# Fitting a nanobody to a mixed polar and nonpolar surface

A site that mixes nonpolar side chains, exposed backbone and charges of both signs poses a chemical problem: a binder must cover the greasy parts without stranding the polar groups that it takes away from water. The DHHA1 domain-containing protein of Helicobacter pylori presents such a site, and the binder considered here is a nanobody (VHH). None of these designs has been made or assayed, so every structure and binding effect is a prediction.

Target sequence, possibly one domain of the protein: MGISGLVANNFLKKYSFNRSLCIYRDNKDGYGGSARGDRNFLSQIKTIPLIQAGGHEEAFGLSFAKEDFKKVIKSLQAL

Starting nanobody: QVQLVESGGGLVQPGGRLRLSCAASGFTFSLSSMQWYRQSPGTERELVAAIGWSGSNTDYGDSVKGRFTISRDNAKTTVYLEMNSLKPEDTATYYCSAWKGPNKYWGRGTQVTVSS

Numbering is sequential along each chain and follows no antibody scheme. In the starting model, the binder's CDR1 and CDR2 loops meet the target around Pro49, CDR3 lies against target strand residues Gln52 and Ser63 to Ala65, and the framework reaches target Glu67, Asp68 and Lys71. Each variant mutates the binder, and is built from the running best and compared with it.

## CDR1 and CDR2 around the target's Pro49 loop

The first variant changes Ser33, which hydrogen-bonds to the backbone of target Pro49, to Pro. It ranks far below the starting design, and no reliable complex emerges. Proline lacks the hydroxyl and restricts the backbone, which may be poorly tolerated among the neighbors it has in this sequence.

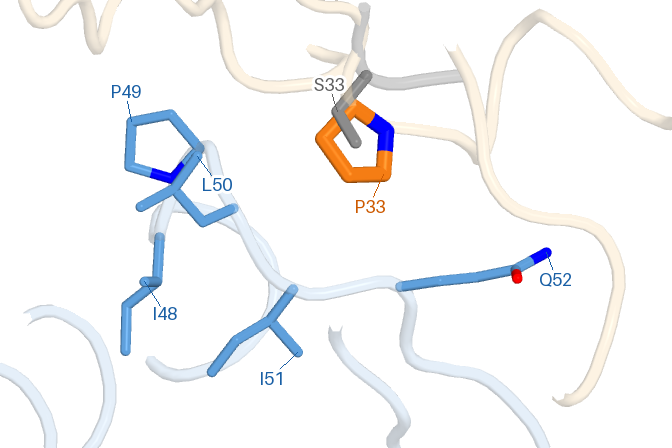
Ser33 to Pro beside target Pro49 and Gln52, with the old side chain in gray, the new one in orange and target residues in blue. Only one of the repeated predictions is pictured each time, with dashes for its possible hydrogen bonds; only those that persist from model to model count as bonds in the text.

The next variant combines Ser32 to His, Ala50 to Asp and Lys104 to Arg. Ser32 grazes target Gln52, Ala50 rests against target Pro49 and Leu50, and Lys104 lies on target Ala65. The combination badly underperforms in silico and cannot be placed with confidence. A carboxylate pressed against nonpolar side chains is a plausible cause, although no mutation is isolated.

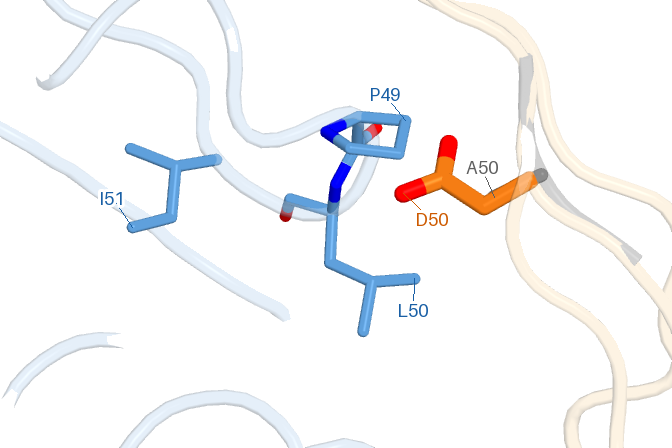
Ala50 to Asp near target Pro49, Leu50 and Ile51, with the variant laid onto the earlier pose.

Ser32 to Thr, Ser33 to Val and Asn57 to Phe also come together. Alongside the two serine contacts already described, this replaces an asparagine that touches target Thr47 and Pro49 and hydrogen-bonds to the former's backbone. The variant scores far below the start. Its binding mode is uncertain, though losing two hydrogen-bonding side chains at once may contribute.

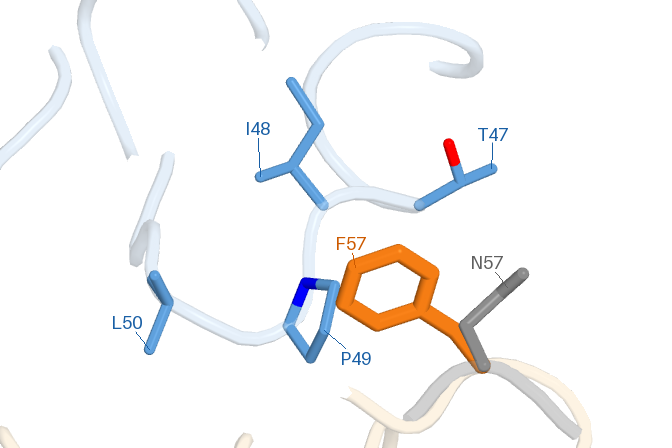
Asn57 to Phe near target Thr47 and Pro49, with the variant superimposed on the earlier pose.

Trp53 to Lys replaces a CDR2 side chain that only brushes target Lys46. Predicted affinity increases, and the variant becomes the running best. The new lysine sits near the like charge of target Lys46, so its own contacts do not explain the gain. The benefit may be indirect, since the backbone of binder Gly101 now hydrogen-bonds to target Gln52.

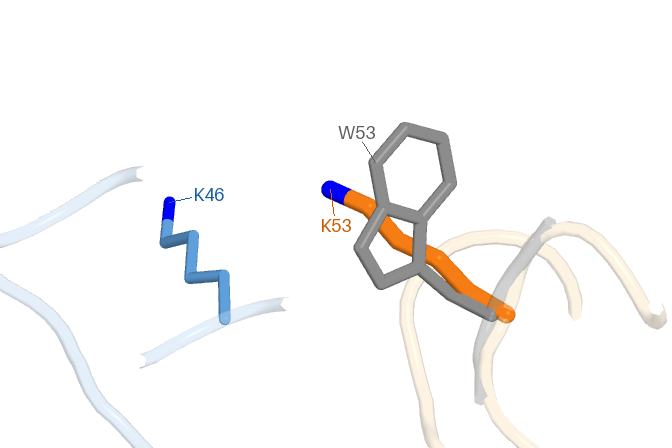
Trp53 to Lys beside target Lys46.

With Lys53 in place, a variant adds Leu31 to Lys, Ser33 to Pro and Gly52 to Asn. Leu31 has no lasting contact, Ser33 touches target Pro49 and bonds to its backbone, and Gly52 scarcely reaches that proline. This variant scores far above the running best, and all three mutations are carried forward.

Pro33 now lies against target Gln52, which Lys31 grazes, and Asn52 leans on target Pro49. Binder Asn57 trades its packing against target Thr47 for a hydrogen bond to that residue's backbone and contact with target Pro49. The loops may fit more closely as a group, but no single mutation can take the credit. The contrast with the first variant suggests that the effect of Pro33 depends on its neighbors.

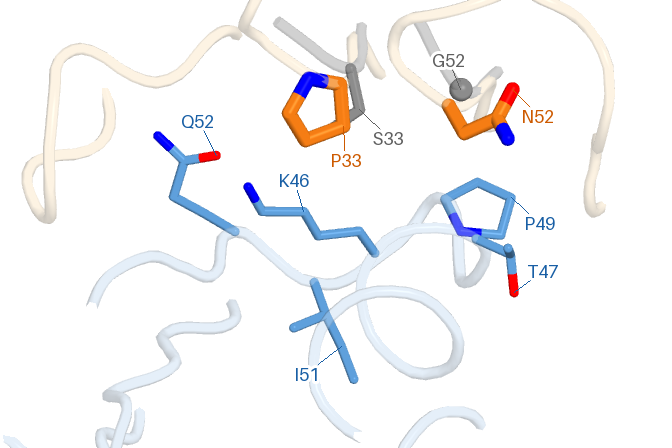
Ser33 to Pro and Gly52 to Asn, with target Thr47, Pro49 and Gln52.

## CDR3 along the target's strands

Gly101 to Val puts a branched side chain on the residue whose backbone bonds to target Gln52. Predicted affinity decreases sharply. Val101 only skims target Gln52 and Ser63, and although binder Trp99 gains contacts, Gln35 loses its hydrogen bond to target Pro49, Tyr37 its packing against target Asp68, and Arg45 its salt bridge to target Glu67. Such scattered losses suggest that making room for valine shifts the whole binder.

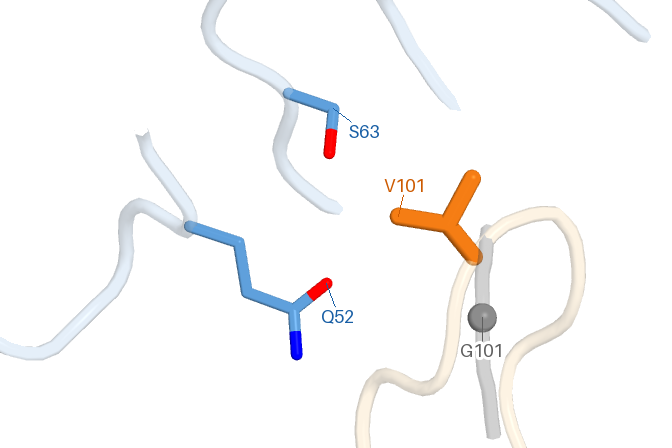
Gly101 to Val near target Gln52 and Ser63, with the old binder laid onto the new pose.

Lys104 to Glu reverses the charge of the side chain resting on target Ala65. The mutation is expected to hurt greatly, and the model settles on no convincing complex. Repulsion from nearby target Glu67 is a reasonable inference.

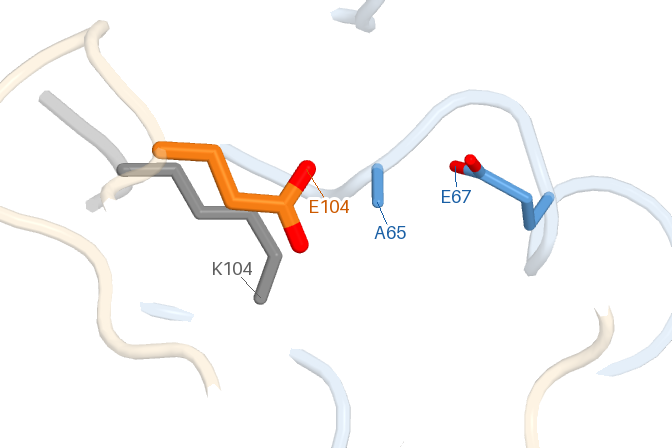
Lys104 to Glu near target Ala65 and Glu67, with the variant overlaid on the earlier pose.

## Across the CDR2 and CDR3 contacts

Asp59 to Trp replaces a CDR2 residue that lies against target Lys71 and forms a salt bridge with it. The variant ranks far lower and has no dependable pose. The charge pair is necessarily gone, but the trouble may instead be the bulk of a rigid indole beside target Pro49 and Leu50.

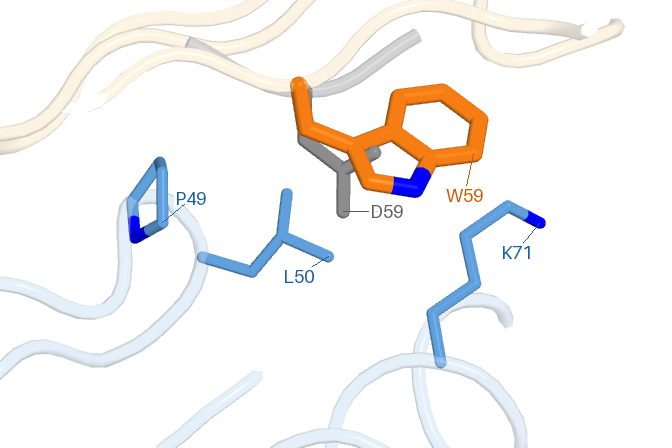
Asp59 to Trp beside target Pro49, Leu50 and Lys71.

Asn52 to Gly restores the starting residue, removing a side chain that leans on target Pro49. The ranking is essentially unchanged, and the running best keeps Asn52. Glycine hardly reaches the proline, and binder Asn57 returns to packing against target Thr47, giving up its hydrogen bond and its proline contact. The earlier gain from three mutations therefore seems not to require Asn52.

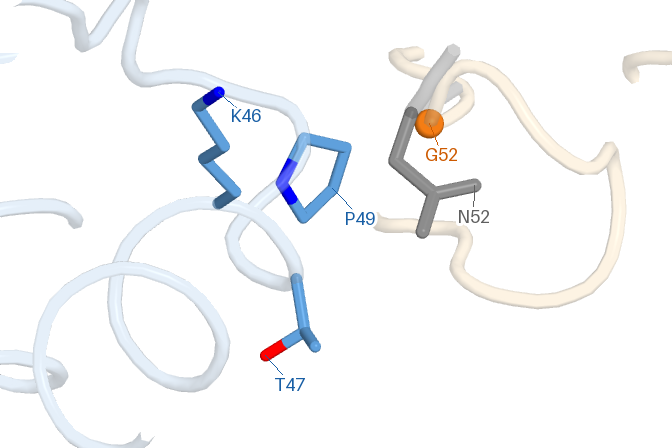
Asn52 to Gly near target Lys46, Thr47 and Pro49.

In CDR3, Trp99 to Asn shrinks a side chain that spreads across target Gln52, Ser63 and Phe64. Predicted affinity decreases steeply, and the binder can no longer be positioned reliably. A small amide probably cannot replace the broad surface that an aromatic ring lays over these strands.

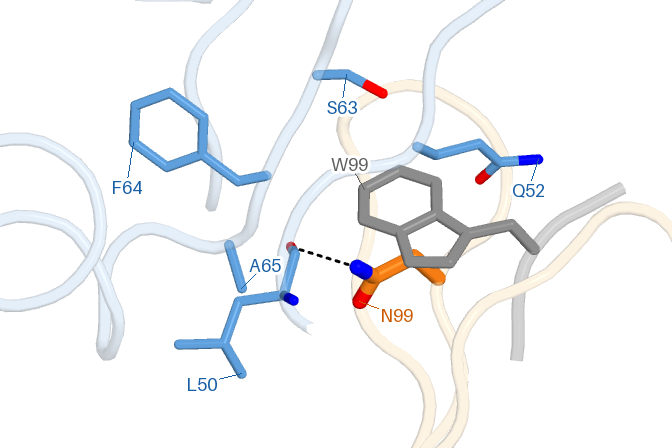
Trp99 to Asn, with target Gln52, Ser63 and Phe64.

Back in CDR2, Lys53 to Arg alters the residue that sits near the positive charge of target Lys46. The variant outperforms the running best in silico and replaces it. Arg53 now packs against that lysine despite their like charges, and binder Asn52 gains contact with target Thr47. Arginine's longer reach and flat, delocalized guanidinium group may provide enough packing to outweigh the repulsion.

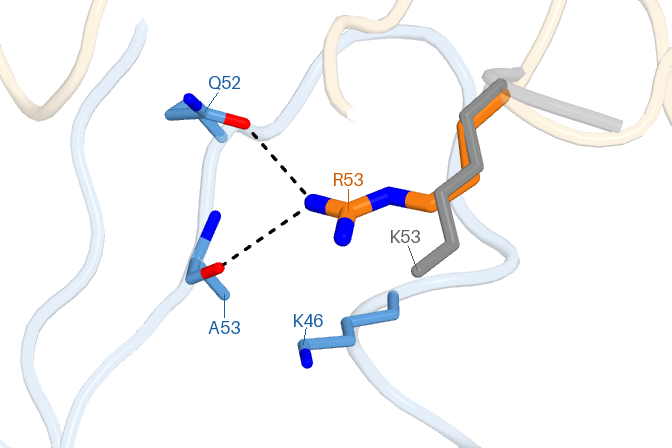
Lys53 to Arg near target Lys46, Gln52 and Ala53.

## Around target Gln52

One variant joins Ser32 to Leu, Pro33 to Phe and Thr58 to Leu. In the running best, Ser32 makes no persistent contact, Pro33 rests on target Gln52, and Thr58 brushes target Pro49. The result scores far below the running best, with no trustworthy pose. Phenylalanine may be too large for the space that proline fills, but either leucine could share the blame.

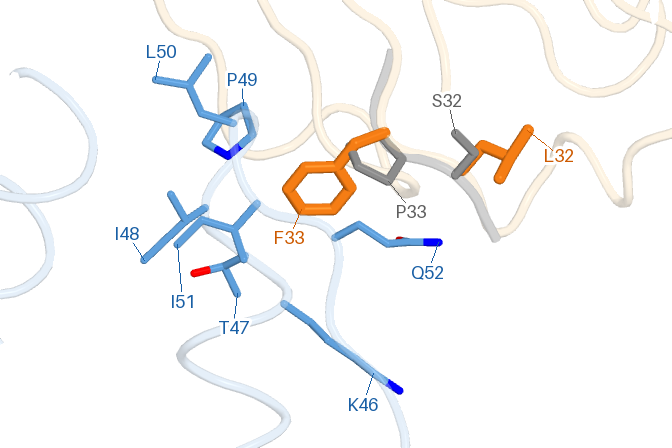
Pro33 to Phe and Ser32 to Leu, with target Pro49 and Gln52 and the variant laid onto the earlier pose.

Another combines Lys31 to Glu, Arg53 to Lys and Trp99 to Tyr. The old residues respectively graze target Gln52, press against target Lys46, and cover target Gln52, Ser63 and Phe64. Predicted affinity holds about level, and none of the mutations is kept. Glu31 still grazes target Gln52, Lys53 gives up arginine's packing, and Tyr99 covers target Gln52 and Ser63 but not Phe64. A new hydrogen bond from the backbone of binder Pro102 to target Ser63 may offset the losses. Tyrosine thus appears tolerable at position 99, at least in this company.

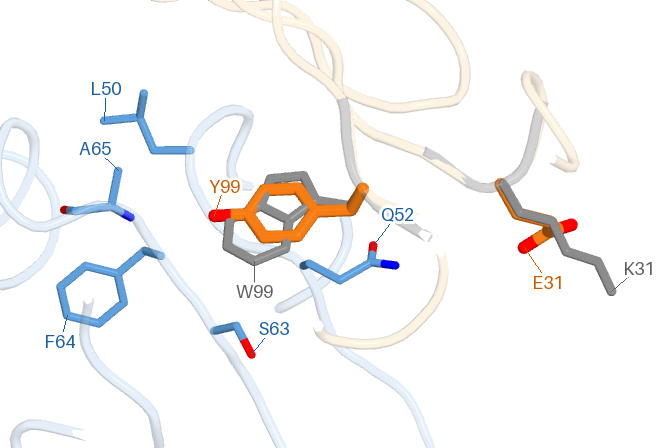
Trp99 to Tyr and Lys31 to Glu, with target Gln52, Ser63 and Phe64.

## CDR2 between target Thr47 and Lys71

Asp59 to Glu lengthens the acid paired with target Lys71. It is expected neither to help nor to hurt, so Asp59 stays. Glu59 keeps the salt bridge and also reaches target Pro49 and Leu50. Meanwhile, target Lys71 gains a salt bridge to binder Asp62 and loses its hydrogen bond to the backbone of binder Tyr60, so gains and losses may cancel.

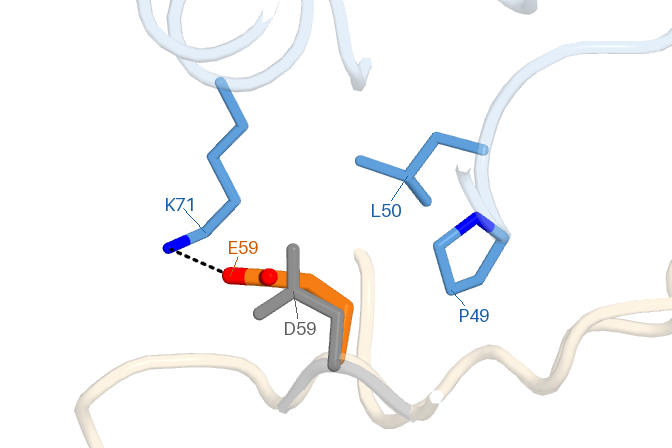
Asp59 to Glu beside target Pro49, Leu50 and Lys71.

Asn57 to Phe, now made alone, replaces the amide that bonds to the backbone of target Thr47 and touches target Pro49. The variant ranks alongside the running best and is not adopted. The ring lies against both target residues, apparently making up in packing for the missing hydrogen bond. This hints that the serine mutations harmed the earlier variant containing Phe57, although the background has since changed.

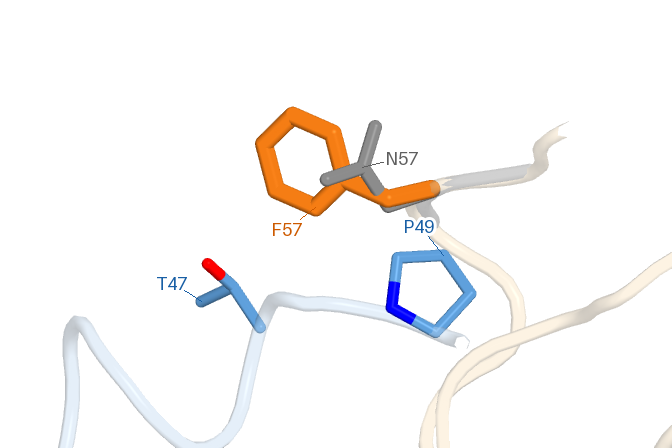
Asn57 to Phe beside target Thr47 and Pro49.

Asp59 to Ile exchanges the salt-bridge partner of target Lys71 for a branched hydrocarbon. The variant scores about the same, leaving the running best in place. Ile59 packs against target Pro49 and Leu50, binder Pro33 also reaches that proline, and target Lys71 again swaps binder Tyr60 for Asp62. An acid at position 59 thus seems dispensable, which points to size or shape as tryptophan's problem there.

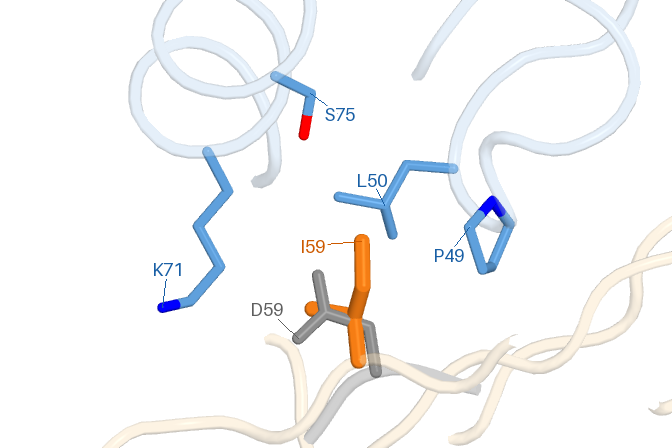
Asp59 to Ile near target Pro49, Leu50, Lys71 and Ser75.

## The interface as a whole

The best design overall is the Lys53 to Arg variant, which ranks far higher than the start and has a confidently predicted interface. Relative to the starting nanobody, it carries Leu31 to Lys, Ser33 to Pro, Gly52 to Asn and Trp53 to Arg.

Final nanobody: QVQLVESGGGLVQPGGRLRLSCAASGFTFSKSPMQWYRQSPGTERELVAAINRSGSNTDYGDSVKGRFTISRDNAKTTVYLEMNSLKPEDTATYYCSAWKGPNKYWGRGTQVTVSS

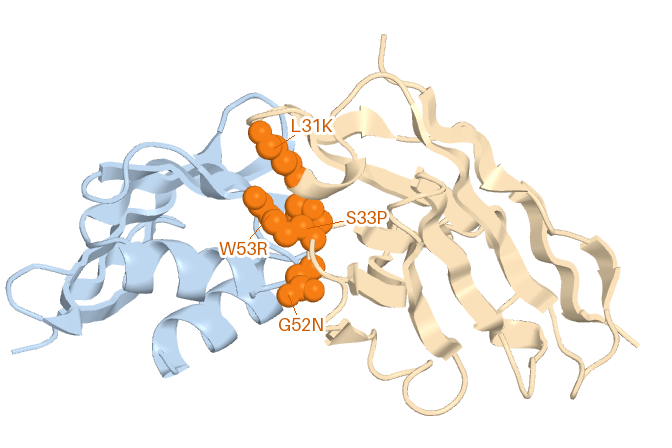
The final complex, with the target in pale blue, the binder in pale orange and the side chains that differ from the start as orange spheres.

The predictions favor compact residues around the target's Pro49 loop. Binder Ala50 covers target Pro49 and Leu50, Gln35 bonds to the loop's backbone, and Pro33 meets target Gln52, though proline is favored only alongside other mutations. At binder position 53, arginine is preferred to lysine, and lysine to tryptophan. Over the target's strands, the favored binder has an aromatic ring at 99, glycine at 101 and lysine at 104. Its framework residues Tyr37, Arg45 and Leu47 meet target Asp68, Glu67 and Leu50 respectively, but no variant probes their importance.

Binder positions 52, 57 and 59 are more forgiving: 52 accepts Asn or Gly, 57 Asn or Phe, and 59 Asp, Glu or Ile. The predictions argue against tryptophan at 59, a small amide at 99, valine at 101 and glutamate at 104. Less certainly, because those mutations come only in groups, they also disfavor aspartate at 50 and valine or phenylalanine at 33.